The target is an SRPBCC domain-containing protein from Luedemannella.

Target sequence: MRRAEAAVSIDAPIEVVWAVLTDLAAYPAWDPFIASAEGGVAVGDPLTFGVRLASGRRLTVRARVARSVAPTRMGSALVAVLEYDLVGRLASTNAVRSRRRHTLRQGADGVTAYRVEEWFRGAVALGVPVGRVQAAFRAQVQALKVRAEGLRHAERTVPEPAPAPTA

Starting minibinder: MEEDEDEEEEEEEEREAEYALFFIELFYELENMPPDDFVELIKLMIDATRKVIARPSEDDEEISDIIFEAWLKLFFSFNAEHRR

Predicted structure:
Amino acid sequence: MRRAEAAVSIDAPIEVVWAVLTDLAAYPAWDPFIASAEGGVAVGDPLTFGVRLASGRRLTVRARVARSVAPTRMGSALVAVLEYDLVGRLASTNAVRSRRRHTLRQGADGVTAYRVEEWFRGAVALGVPVGRVQAAFRAQVQALKVRAEGLRHAERTVPEPAPAPTA
Amino acid sequence: MEEDEDEEEEEEEEREAEYALFFIELFYELENMPPDDFVELIKLMIDATRKVIARPSEDDEEISDIIFEAWLKLFFSFNAEHRR
């Protein structure tokens, strides 16, 4: 089994980072490779990503959500997980199967640790260029950091029953 | 100078990230080619993979790169034979 990963510390609340990960319509605004993202983020939902190549060609990558845990308390930290599997002929024939996992953890300092991981298995999975996938992941985690930190200043507080809305 | 070394590392990482897009493009073509062509090419990729892992190697990333380059060569040769 082959694995690629990247990680970054984000100076933004976990809820802001989770919103970036799950707002599919906004992916083109921040992700360096994604031209479109459609579907849902609930377990079992289809996810379809349009990937823009340097040539301008747009390719489609299809996945299905395996885990989706919105920010929740785990001990002294808040955690969240979004995980999905690629679907298609390569997966169904066990040529290459992959699972991508996004994990978030916010500790007492208010900083959100973000990690993206992808595992590859199957008959030809050894040929997956995981070093190059990691380079792409490093670009993506930096873009996510920039996006989320930029949004923290515009963060909208979810209304609570006690406070009155502002005009 | 040291500033030039940092710039070279960033450019190399960007090129490596762009090479990841070739991986995506290859897999997209495999997902969308005619089924008989898919079966034929996957068999060739499996054979190429087995030949590389039969050799001694220093690390997994080097093995992966050798196999991936072999797949690209197979894919382009296959397309040259089968494109009209």

All structures and binding outcomes here are computed predictions, so experiments could tell a different story.

The first trial pairs Y28L with E31L. The binder's Tyr28 rests on target Leu59 and Thr60, while its Glu31 lies along target Gly88, Arg89 and Leu90, hydrogen bonding to the backbone there. Swap in both leucines and the predicted binding ends up far weaker. No reliable pose emerges, so the damage can't be traced to either swap, though a leucine side chain cannot supply glutamate's hydrogen bonds. The starting design remains the baseline, the best design so far.

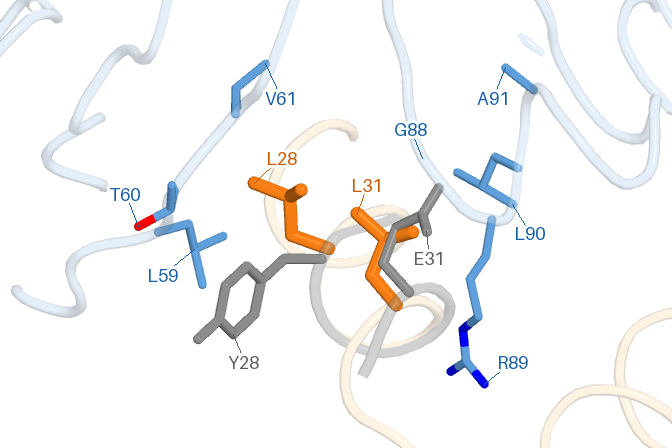
Y28L and E31L near target Leu59, Thr60 and Gly88 to Leu90, with old side chains in gray, new ones in orange and target residues in blue. Each close-up shows one of several predicted models, with close polar atoms joined by dashes; the text counts only contacts that most of the models share.

Next, F23Y adds a hydroxyl to a binder ring nestled among target Phe120, Val128, Pro129 and Val133. Built from the baseline, this variant is predicted to bind neither more strongly nor more weakly. The tyrosine keeps Val128 and Pro129 but loses the others. A hydroxyl probably has little to offer such a greasy patch, and phenylalanine stays.

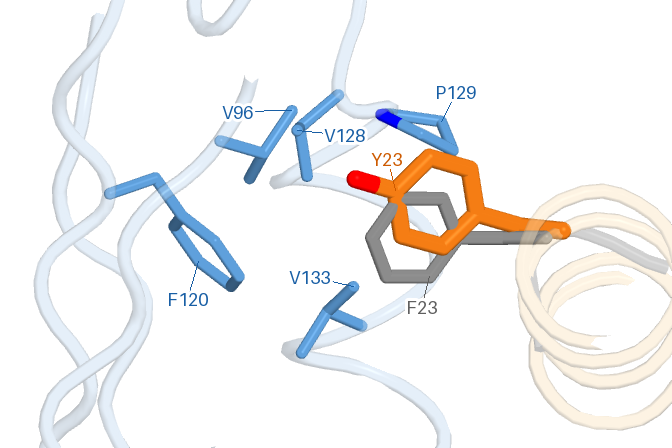
F23Y among target Phe120, Val128, Pro129 and Val133.

On the binder's third helix, Trp71 leans against target Val124 and Gly127. W71F strengthens the modelled binding. Phenylalanine keeps the same partners, and binder Thr49 now meets target Leu126, so the smaller ring may let the neighboring helix settle against the target. This becomes the baseline.

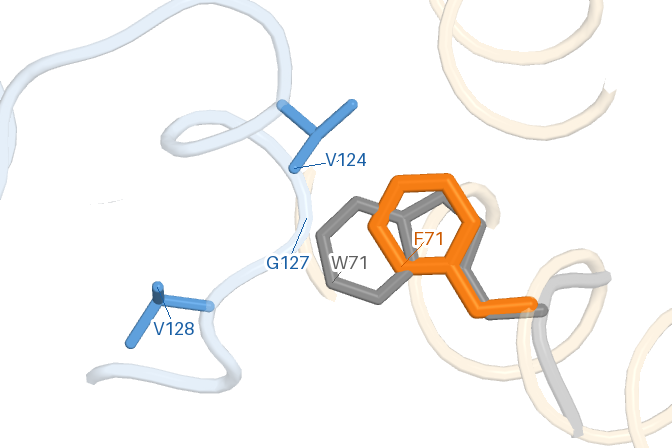
W71F beside target Val124, Gly127 and Val128.

The fourth trial combines D6I and I42L. Binder Asp6 has no steady contact with the target, and Ile42 only grazes target Leu90 and Ala95. In the prediction, the variant performs like the baseline. The new Leu42 sits against target Ala95 and Val124, while position 6 still finds no partner. The added packing brings no evident benefit, and neither swap is kept.

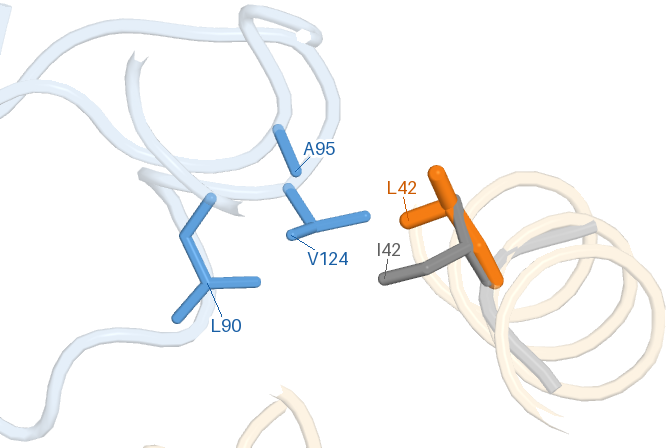
I42L near target Leu90, Ala95 and Val124.

E25A and I67V both shorten side chains. Binder Glu25 lies across target Leu53 and Leu59 and forms a salt bridge with Arg57, and binder Ile67 touches target Leu126 and Gly127. Against the target, this variant is expected to perform worse than the baseline. The valine keeps its partners, but the alanine loses the salt bridge and hardly reaches the leucines. That makes E25A the likelier cause, although the trial doesn't separate the two. Both are dropped.

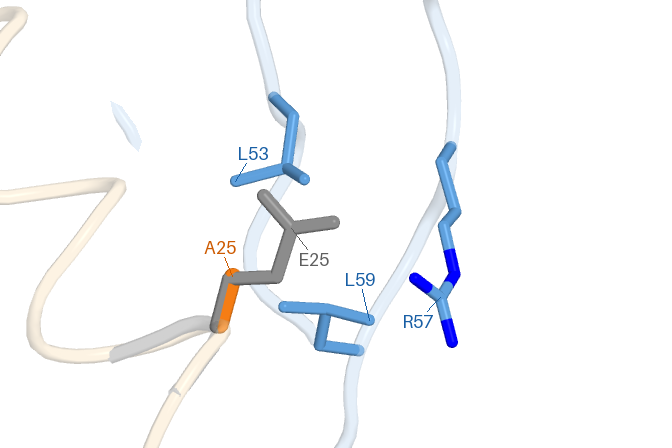
E25A facing target Leu53, Arg57 and Leu59.

Back on the third helix, binder Asp65 brushes target Pro129 and Arg132, and binder Phe68 sits on that same proline. Swap in D65R and F68L and the design ends up a weaker predicted binder. The leucine still touches Pro129, but the arginine has no steady partner. Other contacts rearrange: binder Glu61 gains a salt bridge to target Arg2, for example, while binder Glu13 loses its bridge to target Arg138. A positive charge near Arg132 may be unwelcome, or the proline may prefer an aromatic neighbor. The baseline stands.

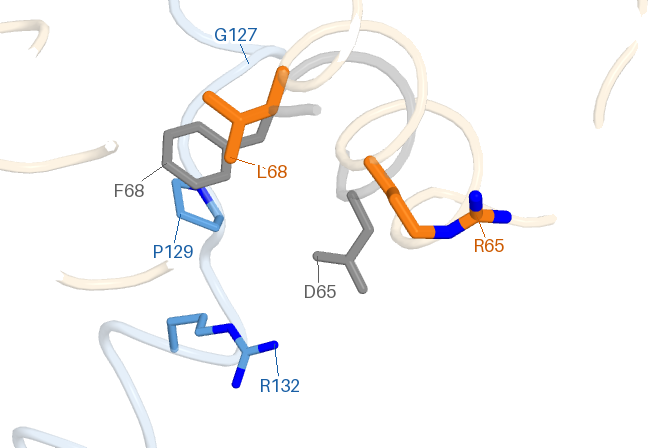
D65R and F68L near target Gly127, Pro129 and Arg132.

The I24L variant reshapes a side chain that only skims target Val51, Leu59 and Val61. Its computed binding is neither stronger nor weaker than the baseline's. Leucine fits more closely against those residues, but binder Phe23 loses target Phe120 and Val133, and binder Phe68 loses target Pro129. The gains and losses plausibly cancel, and isoleucine stays.

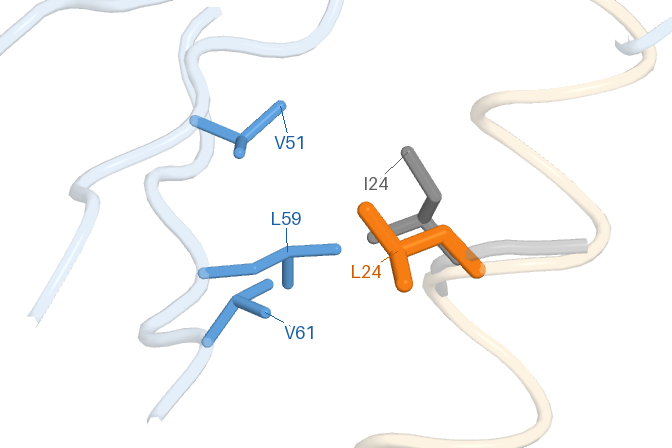
I24L beside target Val51, Leu59 and Val61.

In the eighth trial, E16S replaces a glutamate that lies against target Arg132 in a salt bridge, and F71Y alters the ring on target Val124 and Gly127. Together they strengthen predicted binding. Binder Tyr71 keeps the ring's packing and adds a hydrogen bond to the backbone of Val124, while Ser16 makes only glancing contact with target Gly131, Arg132 and Ala135. The new hydrogen bond is an appealing explanation, but the small serine could also help by leaving room around Arg132. Both swaps join the baseline.

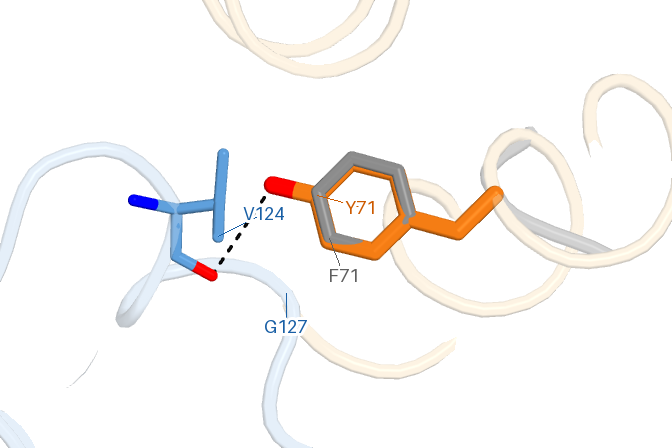
F71Y beside target Val124 and Gly127.

Next come E2R and E29D. Binder Glu2 has no lasting target contact, and Glu29 pairs with target Arg57. When modelled, the variant performs like the baseline. The new arginine finds no partner either, and the aspartate preserves the salt bridge, suggesting that either acid can serve at position 29. Neither swap is carried forward.

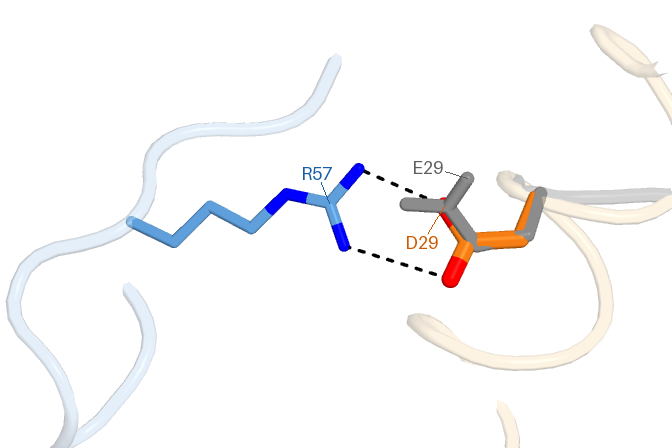
E29D with target Arg57.

E61Q removes the charge from a binder residue resting on target Gly131. This variant is predicted to perform on par with the baseline. Glutamine makes no steady contact, and binder Ser64 loses its hydrogen bond to the backbone of target Leu126. Those contacts appear to matter little, and the baseline is unchanged.

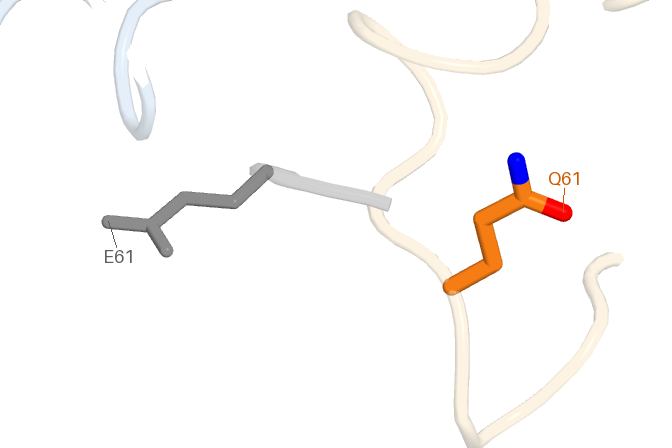
E61Q, with the old binder laid onto the new pose and no target residue near enough to draw.

The eleventh trial revisits the binder's lightly engaged Ser16 and its Glu31, which hugs target Gly88 to Leu90. Swap in S16Q and E31Q and the computed binding ends up weaker. Yet Gln16 touches and hydrogen bonds to target Arg132, and Gln31 keeps the old contacts while adding a hydrogen bond to the backbone of target Val87. Binder Ser64 loses its bond to target Leu126, but that was tolerated with E61Q. The contacts don't explain this result, and both swaps are set aside.

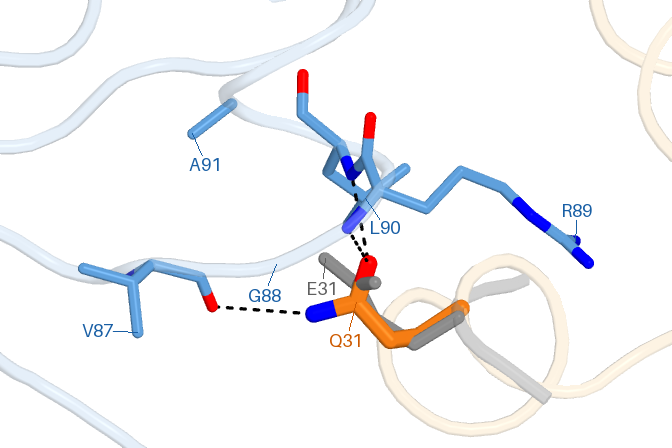
E31Q along target Val87 to Ala91.

Another variant carries P34Q and F68Y. Pro34, in a binder loop, just reaches target Arg89, and binder Phe68 covers target Pro129. The variant is predicted to be a far weaker binder than the baseline. Both new residues keep those contacts, and binder Glu18 even gains one with target Ala54, so the interface offers no clear cause. Losing proline may loosen the loop, or the added hydroxyl may be awkward to bury. Neither swap is kept.

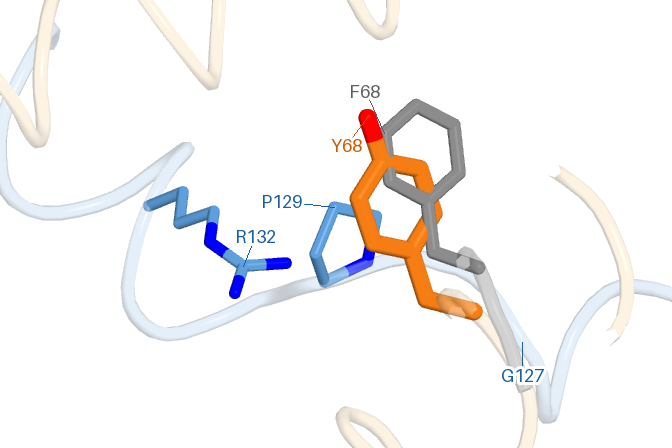
F68Y near target Gly127, Pro129 and Arg132.

Near the end of the first helix, binder Glu29 bridges to target Arg57, while binder Leu30 touches target Leu90 and hydrogen bonds through its backbone to target Arg89. E29L with L30V greatly weakens the modelled binding. The valine keeps its contacts, but the salt bridge from position 29 is gone. Among other changes, binder Glu31 loses its backbone bond to Arg89 and gains a bridge to target Arg62. The missing charge could be responsible, as could valine, whose branching suits helices poorly. The baseline holds.

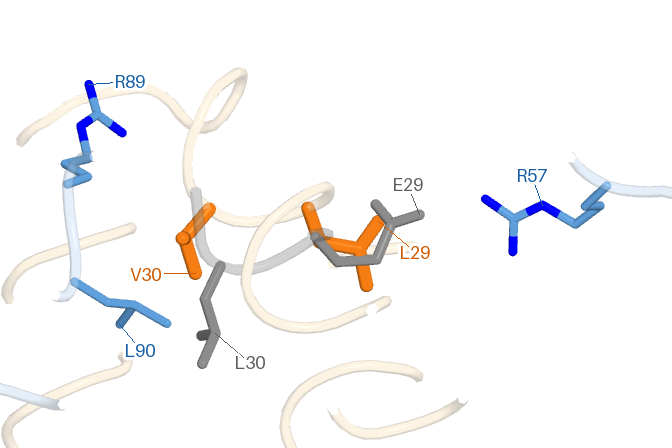
E29L and L30V near target Arg57, Arg89 and Leu90.

S16D and F27E introduce a pair of acids. Binder Ser16 sits lightly by target Gly131, Arg132 and Ala135, and binder Phe27 presses on target Leu90 and Val96. In the prediction, this design falls far short of the baseline. The pose shifts: Asp16 hydrogen bonds to target Ser55, Glu27 bonds to the backbone of target Gly88, and binder Glu13 and Ala17 leave target Ala135. Putting a charge on a hydrophobic patch is a likely cause, though S16D may contribute. Both are discarded.

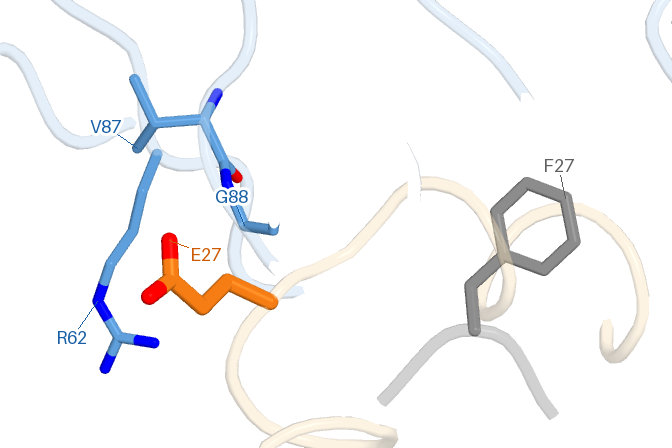
F27E near target Arg62, Val87 and Gly88, with the old binder laid onto the new pose.

D60E lengthens a binder acid that pairs with target Arg2. The variant is expected to perform on par with the baseline. The salt bridge survives, probably because the flexible arginine accommodates either length, and aspartate stays.

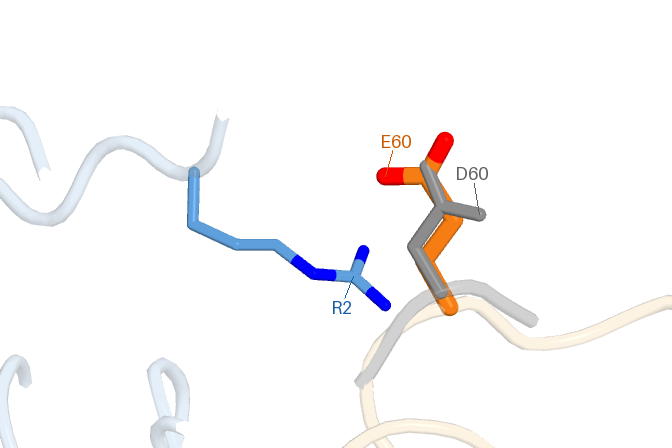
D60E with target Arg2.

The best design overall comes from the eighth trial and differs from the start by E16S and W71Y.

Final sequence: MEEDEDEEEEEEEERSAEYALFFIELFYELENMPPDDFVELIKLMIDATRKVIARPSEDDEEISDIIFEAYLKLFFSFNAEHRR

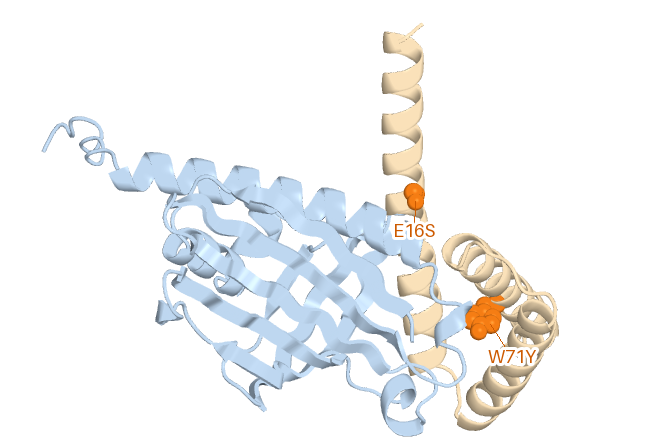
The final complex, with the target in pale blue, the binder in pale orange and the E16S and W71Y side chains as orange spheres.

Against this target, the predictions favor a hydrophobic face bordered by acids. On the binder's first helix, Leu21, Phe23, Phe27 and Tyr28 cover largely nonpolar target surface, with tyrosine also tolerated at 23. Binder Glu13 pairs with target Arg138, Glu25 and an acid at 29 with target Arg57, and an acid at 60 with target Arg2. Leu30 and Glu31 hold the binder against target Arg89 and Leu90. On the third helix, binder Ile67, Phe68 and Tyr71 follow target Val124 to Pro129. Position 71 favors a ring smaller than tryptophan, and does best as tyrosine alongside serine at 16.

The warnings all come from paired swaps, so each is tentative. The predictions favor keeping charge away from binder position 27, retaining the acids at 25, 29, 31 and 65, and leaving Tyr28, Leu30, Pro34 and Phe68 in place. Extra packing at 24 or 42 brings no predicted gain here, so a new contact is best judged by how the whole interface responds.